# Mutating a minibinder against a DUF3168 protein

The starting design is a helical, 73-residue minibinder set against the DUF3168 domain-containing protein of *Jeotgalibaca porci*.

Starting design: MPLSDYEAFFRIAQVVGALAGSSNREDRREMREAIRAARENPESFRAGARRLARRFPEAKEYFRQSGLEWLLD

Target: MTPSNAIFRTLYGLAMAHGDTYDYVPDASAKYPFIYVGEAFNTDTSNSELIGTVSQTIHLYGTRTQRNALDKMAMRIHDDAVKVREAFNYKVRMSAYNDRVVNDNSTATPLLHYVLELEFQYTKRG

Predicted starting complex, target first:
Amino acid sequence: MTPSNAIFRTLYGLAMAHGDTYDYVPDASAKYPFIYVGEAFNTDTSNSELIGTVSQTIHLYGTRTQRNALDKMAMRIHDDAVKVREAFNYKVRMSAYNDRVVNDNSTATPLLHYVLELEFQYTKRG
Amino acid sequence: MPLSDYEAFFRIAQVVGALAGSSNREDRREMREAIRAARENPESFRAGARRLARRFPEAKEYFRQSGLEWLLD
């Protein structure tokens, strides 16, 4: 399992504790708020998957009345993620975290969009 | 056993994550219930792990790989 996939799968399962979670953008039947575990980016400093970093994006979507609920989700995901020490065959620790809120008023139904970026350092266990 | 409540939760989360992408709506609901229970009530994480292993036979392999097969007894 690649480091990106290991981090993705760990965060996907973790996020499910905090909301309805998808690994794809769901169709219109999905109810707000929901979580979309998005893209990952890997920088492999060993050229053999032994040591590197993975940056994983997590998206939270809600209506304009759900700002407090989304903020709580973001806080709880962050609190759990900072404690992660293993992802499958990798030892990991969070090395950076940021979030931002994006308002989308381009449609008749305004949405709030939280973007979380979680960076983990990893070493392969063997 | 040296596992803290957060370690048990993270191991169950990894098993659910390994099952991701092949799940229908009922399977996703089962996964969420198991993981939420384990997150909120550490004493029930063993019941959550057994529930996952009964519903998703491949989960047993992931518990074994994590050194957690004893949870399923």

The binder's first two helices lie against a target helix bearing Gly13, Leu14, Met16 and Ala17, and also reach target Asp80, Lys83, Glu86 and Phe88. All structures and outcomes here are computed predictions, with nothing measured in a laboratory. Each candidate is made from, and compared with, the best design so far, called the reference.

## Gly17Thr

Binder Gly17, in helix 1, makes a backbone hydrogen bond to target Arg9. Is threonine here likely to reinforce the interaction?

Result: No, it is predicted to undermine it severely. The binder has no reliable placement, probably because a branched side chain cannot fit so close to the target helix.

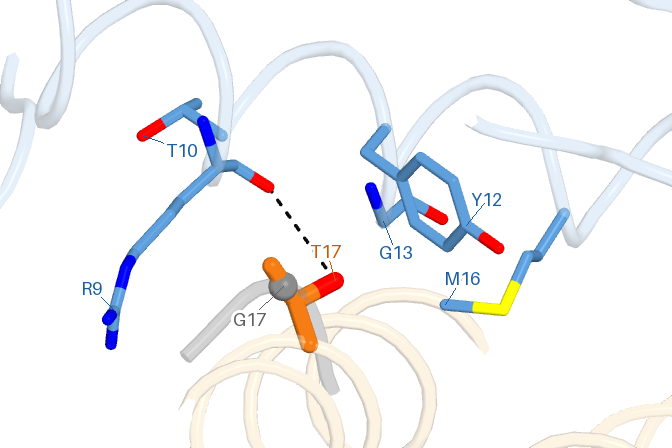
Gly17Thr beside target Arg9, Tyr12 and Gly13, with the old residue gray, the new one orange and the target's residues blue. In every panel, a dashed line is a polar contact in that particular model; the description keeps to bonds found in a majority of the models.

## Tyr6Glu

Binder Tyr6, in helix 1, rests against target Lys83. With glutamate instead, is predicted binding tightened or loosened?

Result: Greatly tightened, by the look of the model, and this candidate becomes the reference. Glu6 forms a salt bridge with the lysine, so complementary charge is a plausible cause. Other contacts rearrange too, with binder Arg36 gaining a hydrogen bond to the backbone of target Ala17.

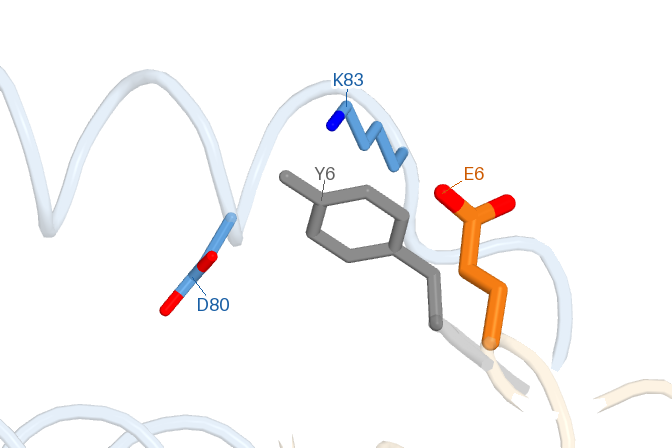
Tyr6Glu with target Asp80 and Lys83.

## Arg39Ala

In helix 2, binder Arg39 forms a salt bridge with target Asp80 but lies near the like charge of target Lys83. Should we expect alanine to leave binding intact, or change it?

Result: Expect a large change for the worse. Ala39 makes no lasting target contact, suggesting that the salt bridge outweighs any repulsion from the lysine.

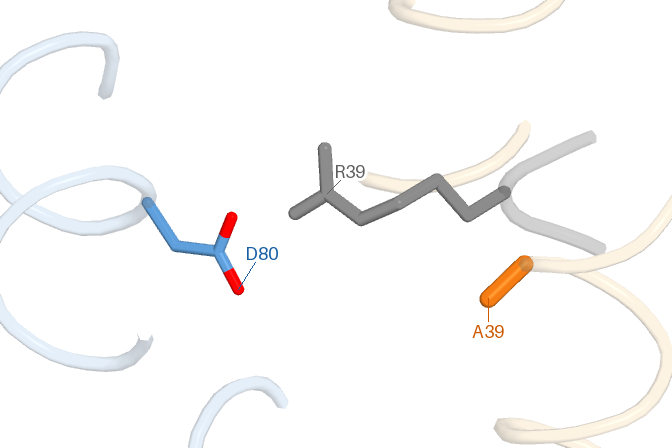
Arg39Ala with target Asp80.

## Gln14Ala

Binder Gln14, in helix 1, touches target Thr10 and Phe88, and hydrogen bonds to that threonine and the backbone of target Glu86. Does alanine do anything to predicted binding?

Result: Yes, modelled binding strengthens, and the mutation is kept. Ala14 gives up the hydrogen bonds but still nestles against target Thr10 and Phe88. Those bonds may not have repaid the cost of taking a polar amide out of water.

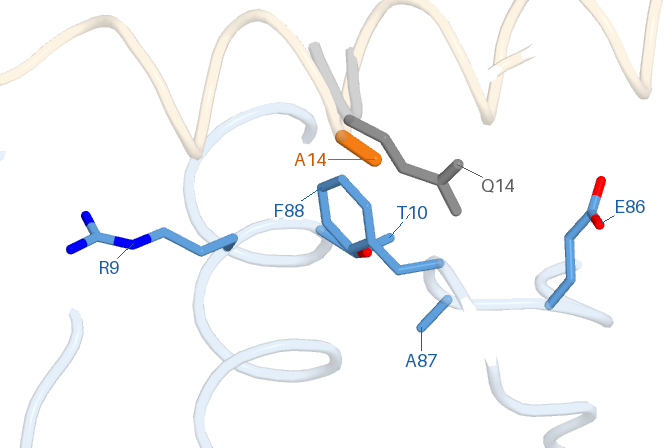
Gln14Ala with target Thr10, Glu86 and Phe88.

## Arg36Trp

Binder Arg36, in helix 2, leans on target Ala17 and hydrogen bonds to its backbone, with the like charge of target Arg76 nearby. What is the predicted outcome of tryptophan here?

Result: Badly impaired binding is predicted. Trp36 still touches the alanine but loses the hydrogen bond, for which aromatic bulk seems a poor substitute.

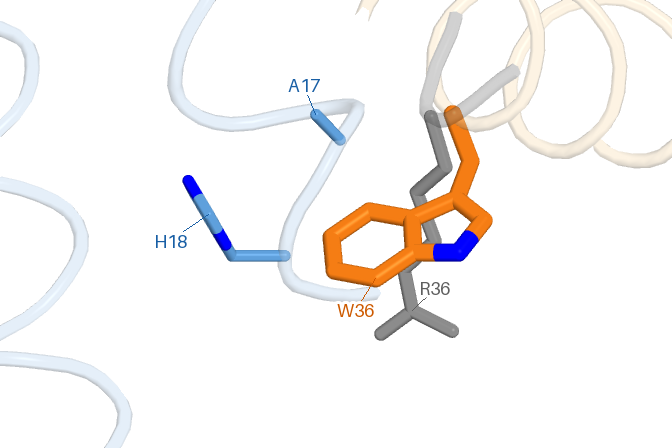
Arg36Trp with target Ala17 and His18.

## Arg11Gln

Binder Arg11, in helix 1, lies against target Glu86 in a salt bridge, close to positively charged target Arg125. Is glutamine expected to increase affinity?

Result: No, a large decrease is expected. The binder cannot be placed with confidence, which suggests that the charge pair helps anchor it.

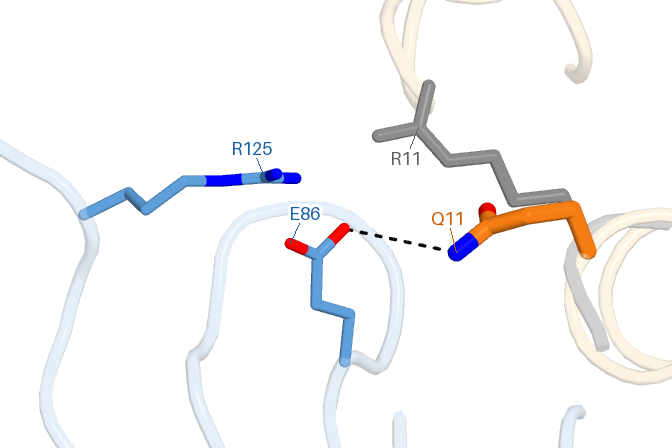
Arg11Gln with target Glu86 and Arg125.

## Gly17Asp

This candidate puts aspartate at binder Gly17, whose backbone bonds to target Arg9 from helix 1. Is the interaction likely to be reinforced?

Result: No, the prediction is a far weaker interaction, with no dependable pose. Although an acid could in principle pair with the arginine, there appears to be no room for it.

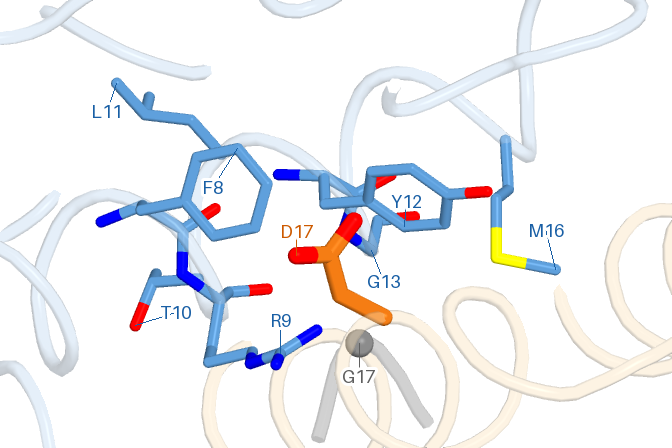
Gly17Asp laid onto the reference's pose, with target Arg9, Tyr12, Gly13 and Met16.

## Arg39Phe

Phenylalanine replaces binder Arg39, the helix 2 partner of target Asp80. Is modelled binding tightened or loosened?

Result: Much loosened, by the look of the prediction. Phe39 finds no stable contact. Binder Arg28 gains a hydrogen bond to target Tyr24, apparently too little to offset the missing salt bridge.

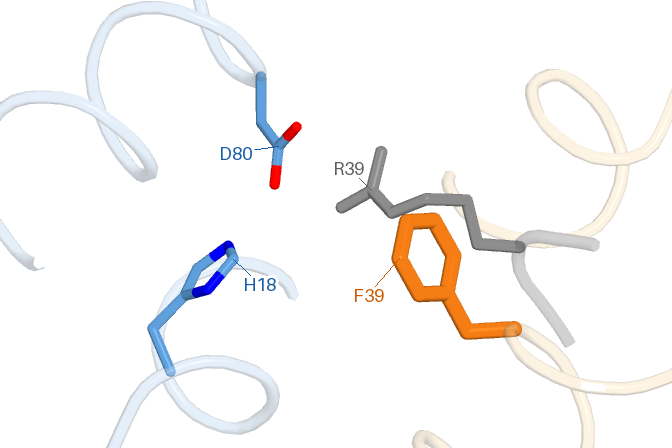
Arg39Phe with target His18 and Asp80.

## Ala13Leu/Ala20Lys

In helix 1, binder Ala13 sits against target Gly13 and Leu14, while binder Ala20 touches target Met16. Should we expect leucine and lysine, respectively, to leave binding intact?

Result: No, expect it to become much worse. Leu13 keeps the same neighbours and Lys20 forms a salt bridge with target Asp23, but the pose shifts and binder Phe9 and Phe10 both leave target Leu14. Added bulk may lever the helix away, though neither mutation can be blamed alone.

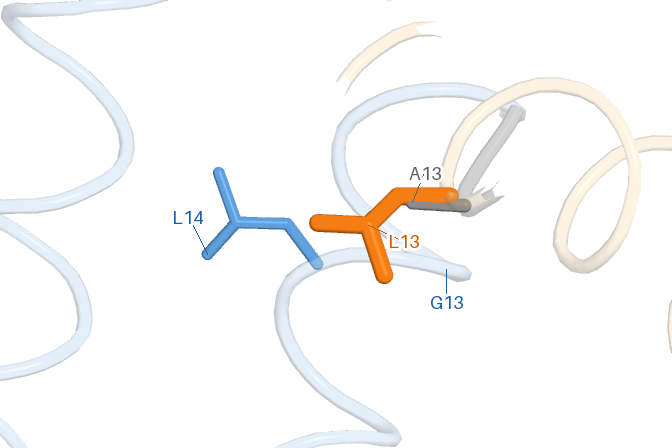
Ala13Leu with target Gly13 and Leu14.

## Arg32Ala

Binder Arg32, in helix 2, stretches over target Met16, Ala17 and Gly19. Does trimming it to alanine affect predicted binding at all?

Result: Yes, computed binding strengthens, giving a new reference. Ala32 only grazes target Met16, and binder Ile35 loses contact with target Ala17. The contacts do not explain the gain.

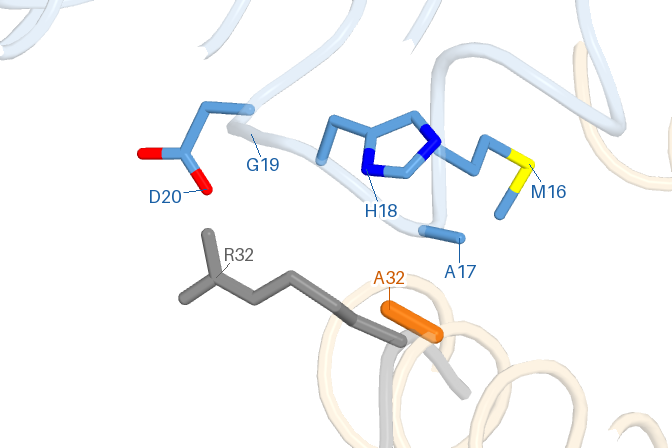
Arg32Ala with target Met16, Ala17 and Gly19.

## Arg39Phe alongside binder Ala32

In the updated reference, binder Arg39 still pairs with target Asp80. How is phenylalanine predicted to fare in this setting?

Result: Modelled binding is severely impaired. Phe39 now touches target Ala17, but binder Met31 and Ile35 come away from target Met16. A nonpolar contact does not seem to replace the lost charge pair.

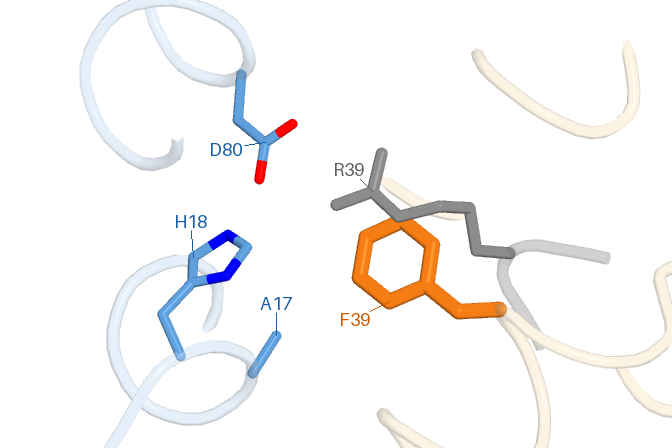
Arg39Phe with target Ala17, His18 and Asp80.

## Gly21Glu/Arg39Phe

Binder Gly21, in the loop after helix 1, brushes target Asp23, while binder Arg39 bridges to target Asp80. Are glutamate and phenylalanine at these sites likely to reinforce the interaction?

Result: No, they are predicted to undermine it greatly. Glu21 gains a salt bridge with target Arg9, while Phe39 only skims target His18 and Asp80. Since Arg39Phe is damaging alone, it could account for the loss, and the glutamate's own effect is unknown.

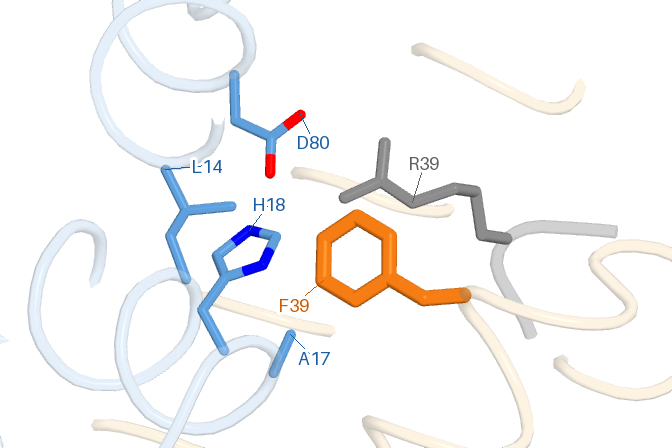
Arg39Phe with target Leu14, Ala17, His18 and Asp80.

## Ile35Met

Binder Ile35, in helix 2, presses against target Met16. With methionine in its place, is predicted binding tightened or loosened?

Result: Sharply loosened, going by the model. Met35 reaches both target Met16 and Ala17, but binder Met31 leaves target Met16 and binder Arg11 loses its packing against target Glu86. The longer, more flexible chain may unsettle the surrounding fit.

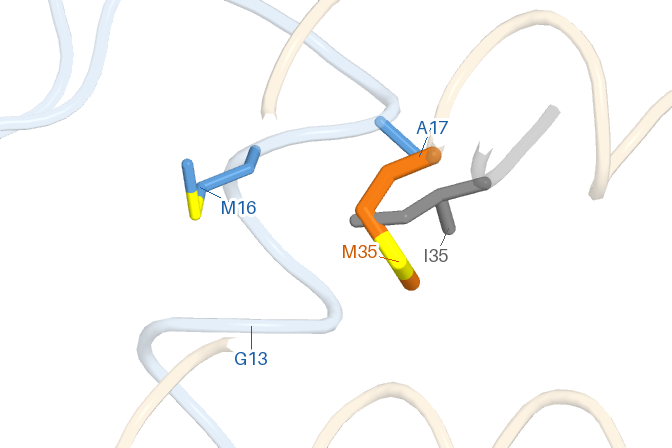
Ile35Met with target Gly13, Met16 and Ala17.

## Ala13Val/Tyr62Arg

Binder Ala13 faces target Gly13 and Leu14, and binder Tyr62, in helix 4, rests on target Met1 and Phe88. Should we expect valine and arginine to leave binding intact, or change it?

Result: Expect it to stay about the same, and the reference is retained. Val13 keeps the alanine's contacts, whereas Arg62 scarcely reaches the tyrosine's partners. Both mutations may be tolerated, or their effects may cancel.

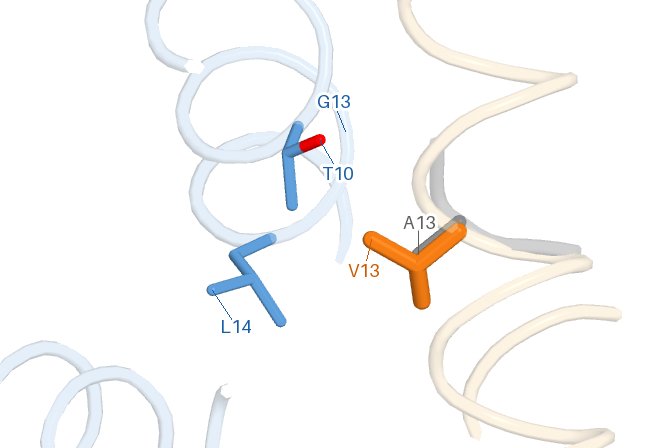
Ala13Val with target Thr10, Gly13 and Leu14.

## Ala13His/Arg39Gly

Histidine replaces binder Ala13 against target Gly13 and Leu14, and glycine replaces binder Arg39 opposite target Asp80. Does the pair do anything to predicted binding?

Result: Yes, computed binding weakens greatly, and no trustworthy pose emerges. Crowding by histidine, loss of the salt bridge and glycine's tendency to loosen helices could all contribute.

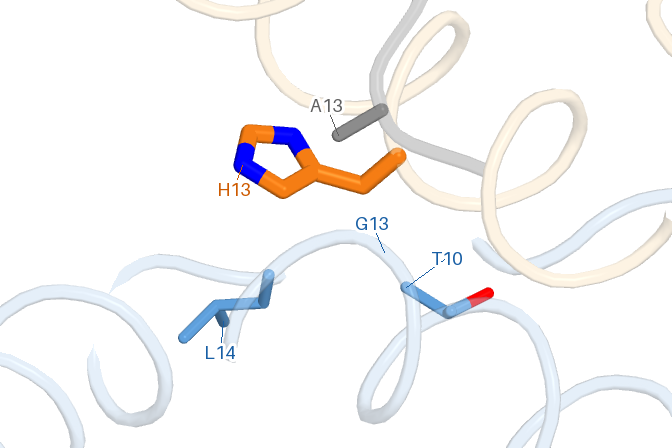
Ala13His with target Thr10, Gly13 and Leu14.

## Gly17Met

Binder Gly17 now lightly contacts target Arg9, Tyr12 and Gly13. What binding outcome is predicted for methionine here?

Result: Severely impaired binding is predicted, and the binder's position is uncertain. A flexible nonpolar chain fares like threonine and aspartate, pointing to lack of space as the shared problem.

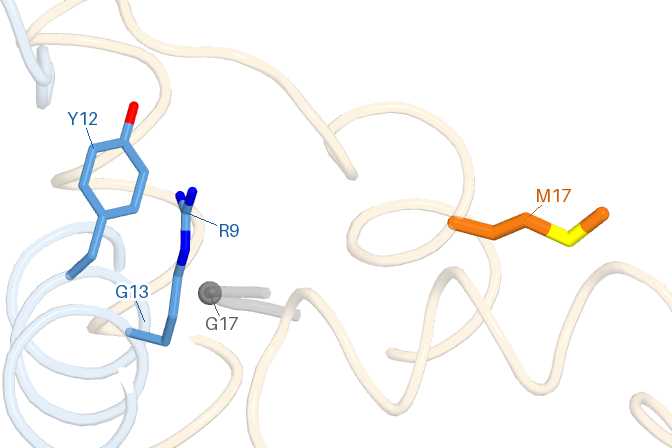
Gly17Met laid onto the reference's pose, with target Arg9, Tyr12 and Gly13.

## Arg11Met

Binder Arg11 both lies along target Glu86 and pairs with its charge. Is methionine expected to increase affinity?

Result: No, a steep decrease is expected. Met11 hardly reaches the glutamate. As with glutamine, a fairly long but neutral chain seems unable to stand in for arginine.

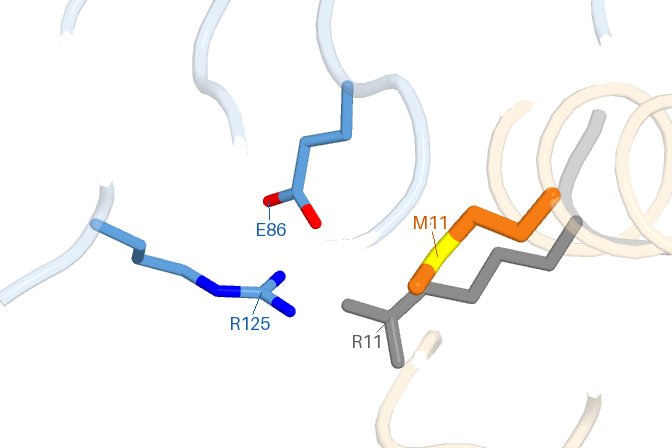
Arg11Met with target Glu86 and Arg125.

## Ser23Ala/Gln65Glu

Neither binder Ser23, in the loop after helix 1, nor binder Gln65, in helix 4, makes a lasting target contact. Are alanine and glutamate there expected to raise affinity?

Result: Yes, an increase is expected, and both mutations join the reference. Neither new residue engages the target, and binder Ile35 loses contact with target Met16, so the interface offers no explanation. An effect on the binder's own shape or charge is possible, from either mutation or both.

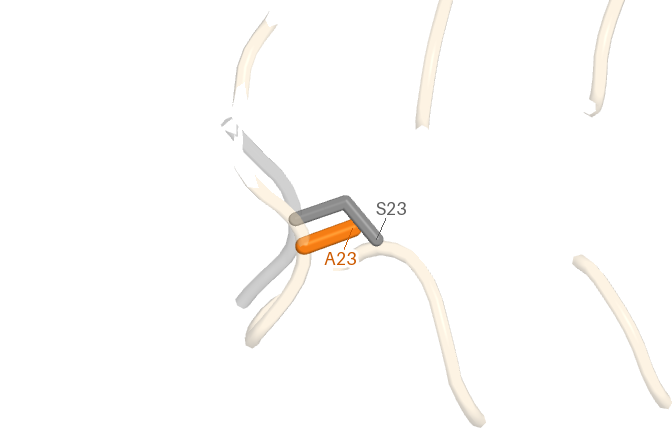
Ser23Ala, with no target residue near enough to draw.

## Arg50Lys

Binder Arg50, in helix 3, has no regular partner on the target. Is lysine likely to reinforce the interaction?

Result: No, the interaction is predicted to stay much as it is, and the mutation is not kept. Lys50 also lacks a partner, and preserving charge outside the interface probably changes little.

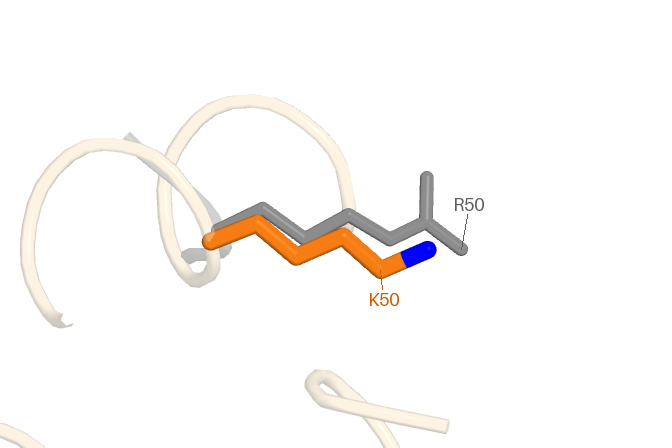
Arg50Lys, with no target residue within drawing range.

## Which design comes out best?

The best design carries Tyr6Glu/Gln14Ala/Ser23Ala/Arg32Ala/Gln65Glu. It is predicted to bind far better than the starting design, and its interface is modelled with confidence.

Final design: MPLSDEEAFFRIAAVVGALAGSANREDRREMAEAIRAARENPESFRAGARRLARRFPEAKEYFRESGLEWLLD

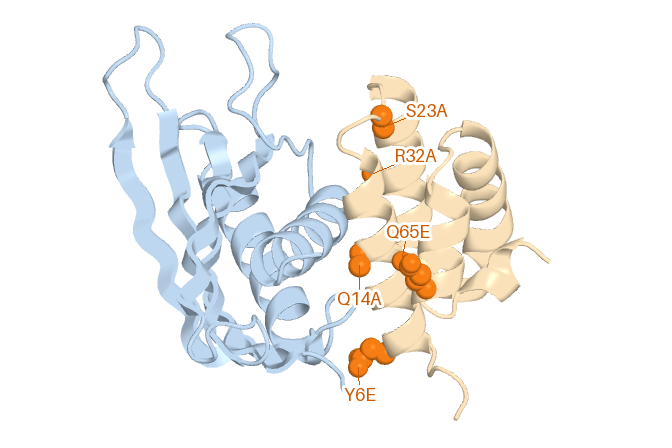
The whole final complex, with the target pale blue, the binder pale orange and side chains that differ from the start as orange spheres.

## What does this target want from a binder?

The predictions favor small residues where helix 1 meets the target. Binder position 17 is best left as glycine, and position 14 does better with alanine than glutamine against target Thr10 and Phe88. Alanine suits binder position 13. Valine may also fit there, while leucine and histidine appear only in much poorer double mutants.

Nonpolar contacts surround this close approach. Binder Phe9 and Phe10 cover target Leu14, and binder Val16, Ala20 and Met31 gather around target Met16, although none is tested alone. At binder position 35, isoleucine is favored over methionine.

The predictions also favor three binder arginines: Arg11 paired with target Glu86, Arg39 paired with target Asp80, and Arg36 bonded to the backbone of target Ala17. Glutamate is preferred to tyrosine at binder position 6, though its salt bridge with target Lys83 does not persist in the final model. Binder Ala32 and the Ala23/Glu65 pair are favored for reasons the contacts leave open.

The mutations to avoid, on these predictions, are those that add a side chain at binder position 17 or trade any of the three arginines for a neutral residue, even when a like charge lies nearby on the target.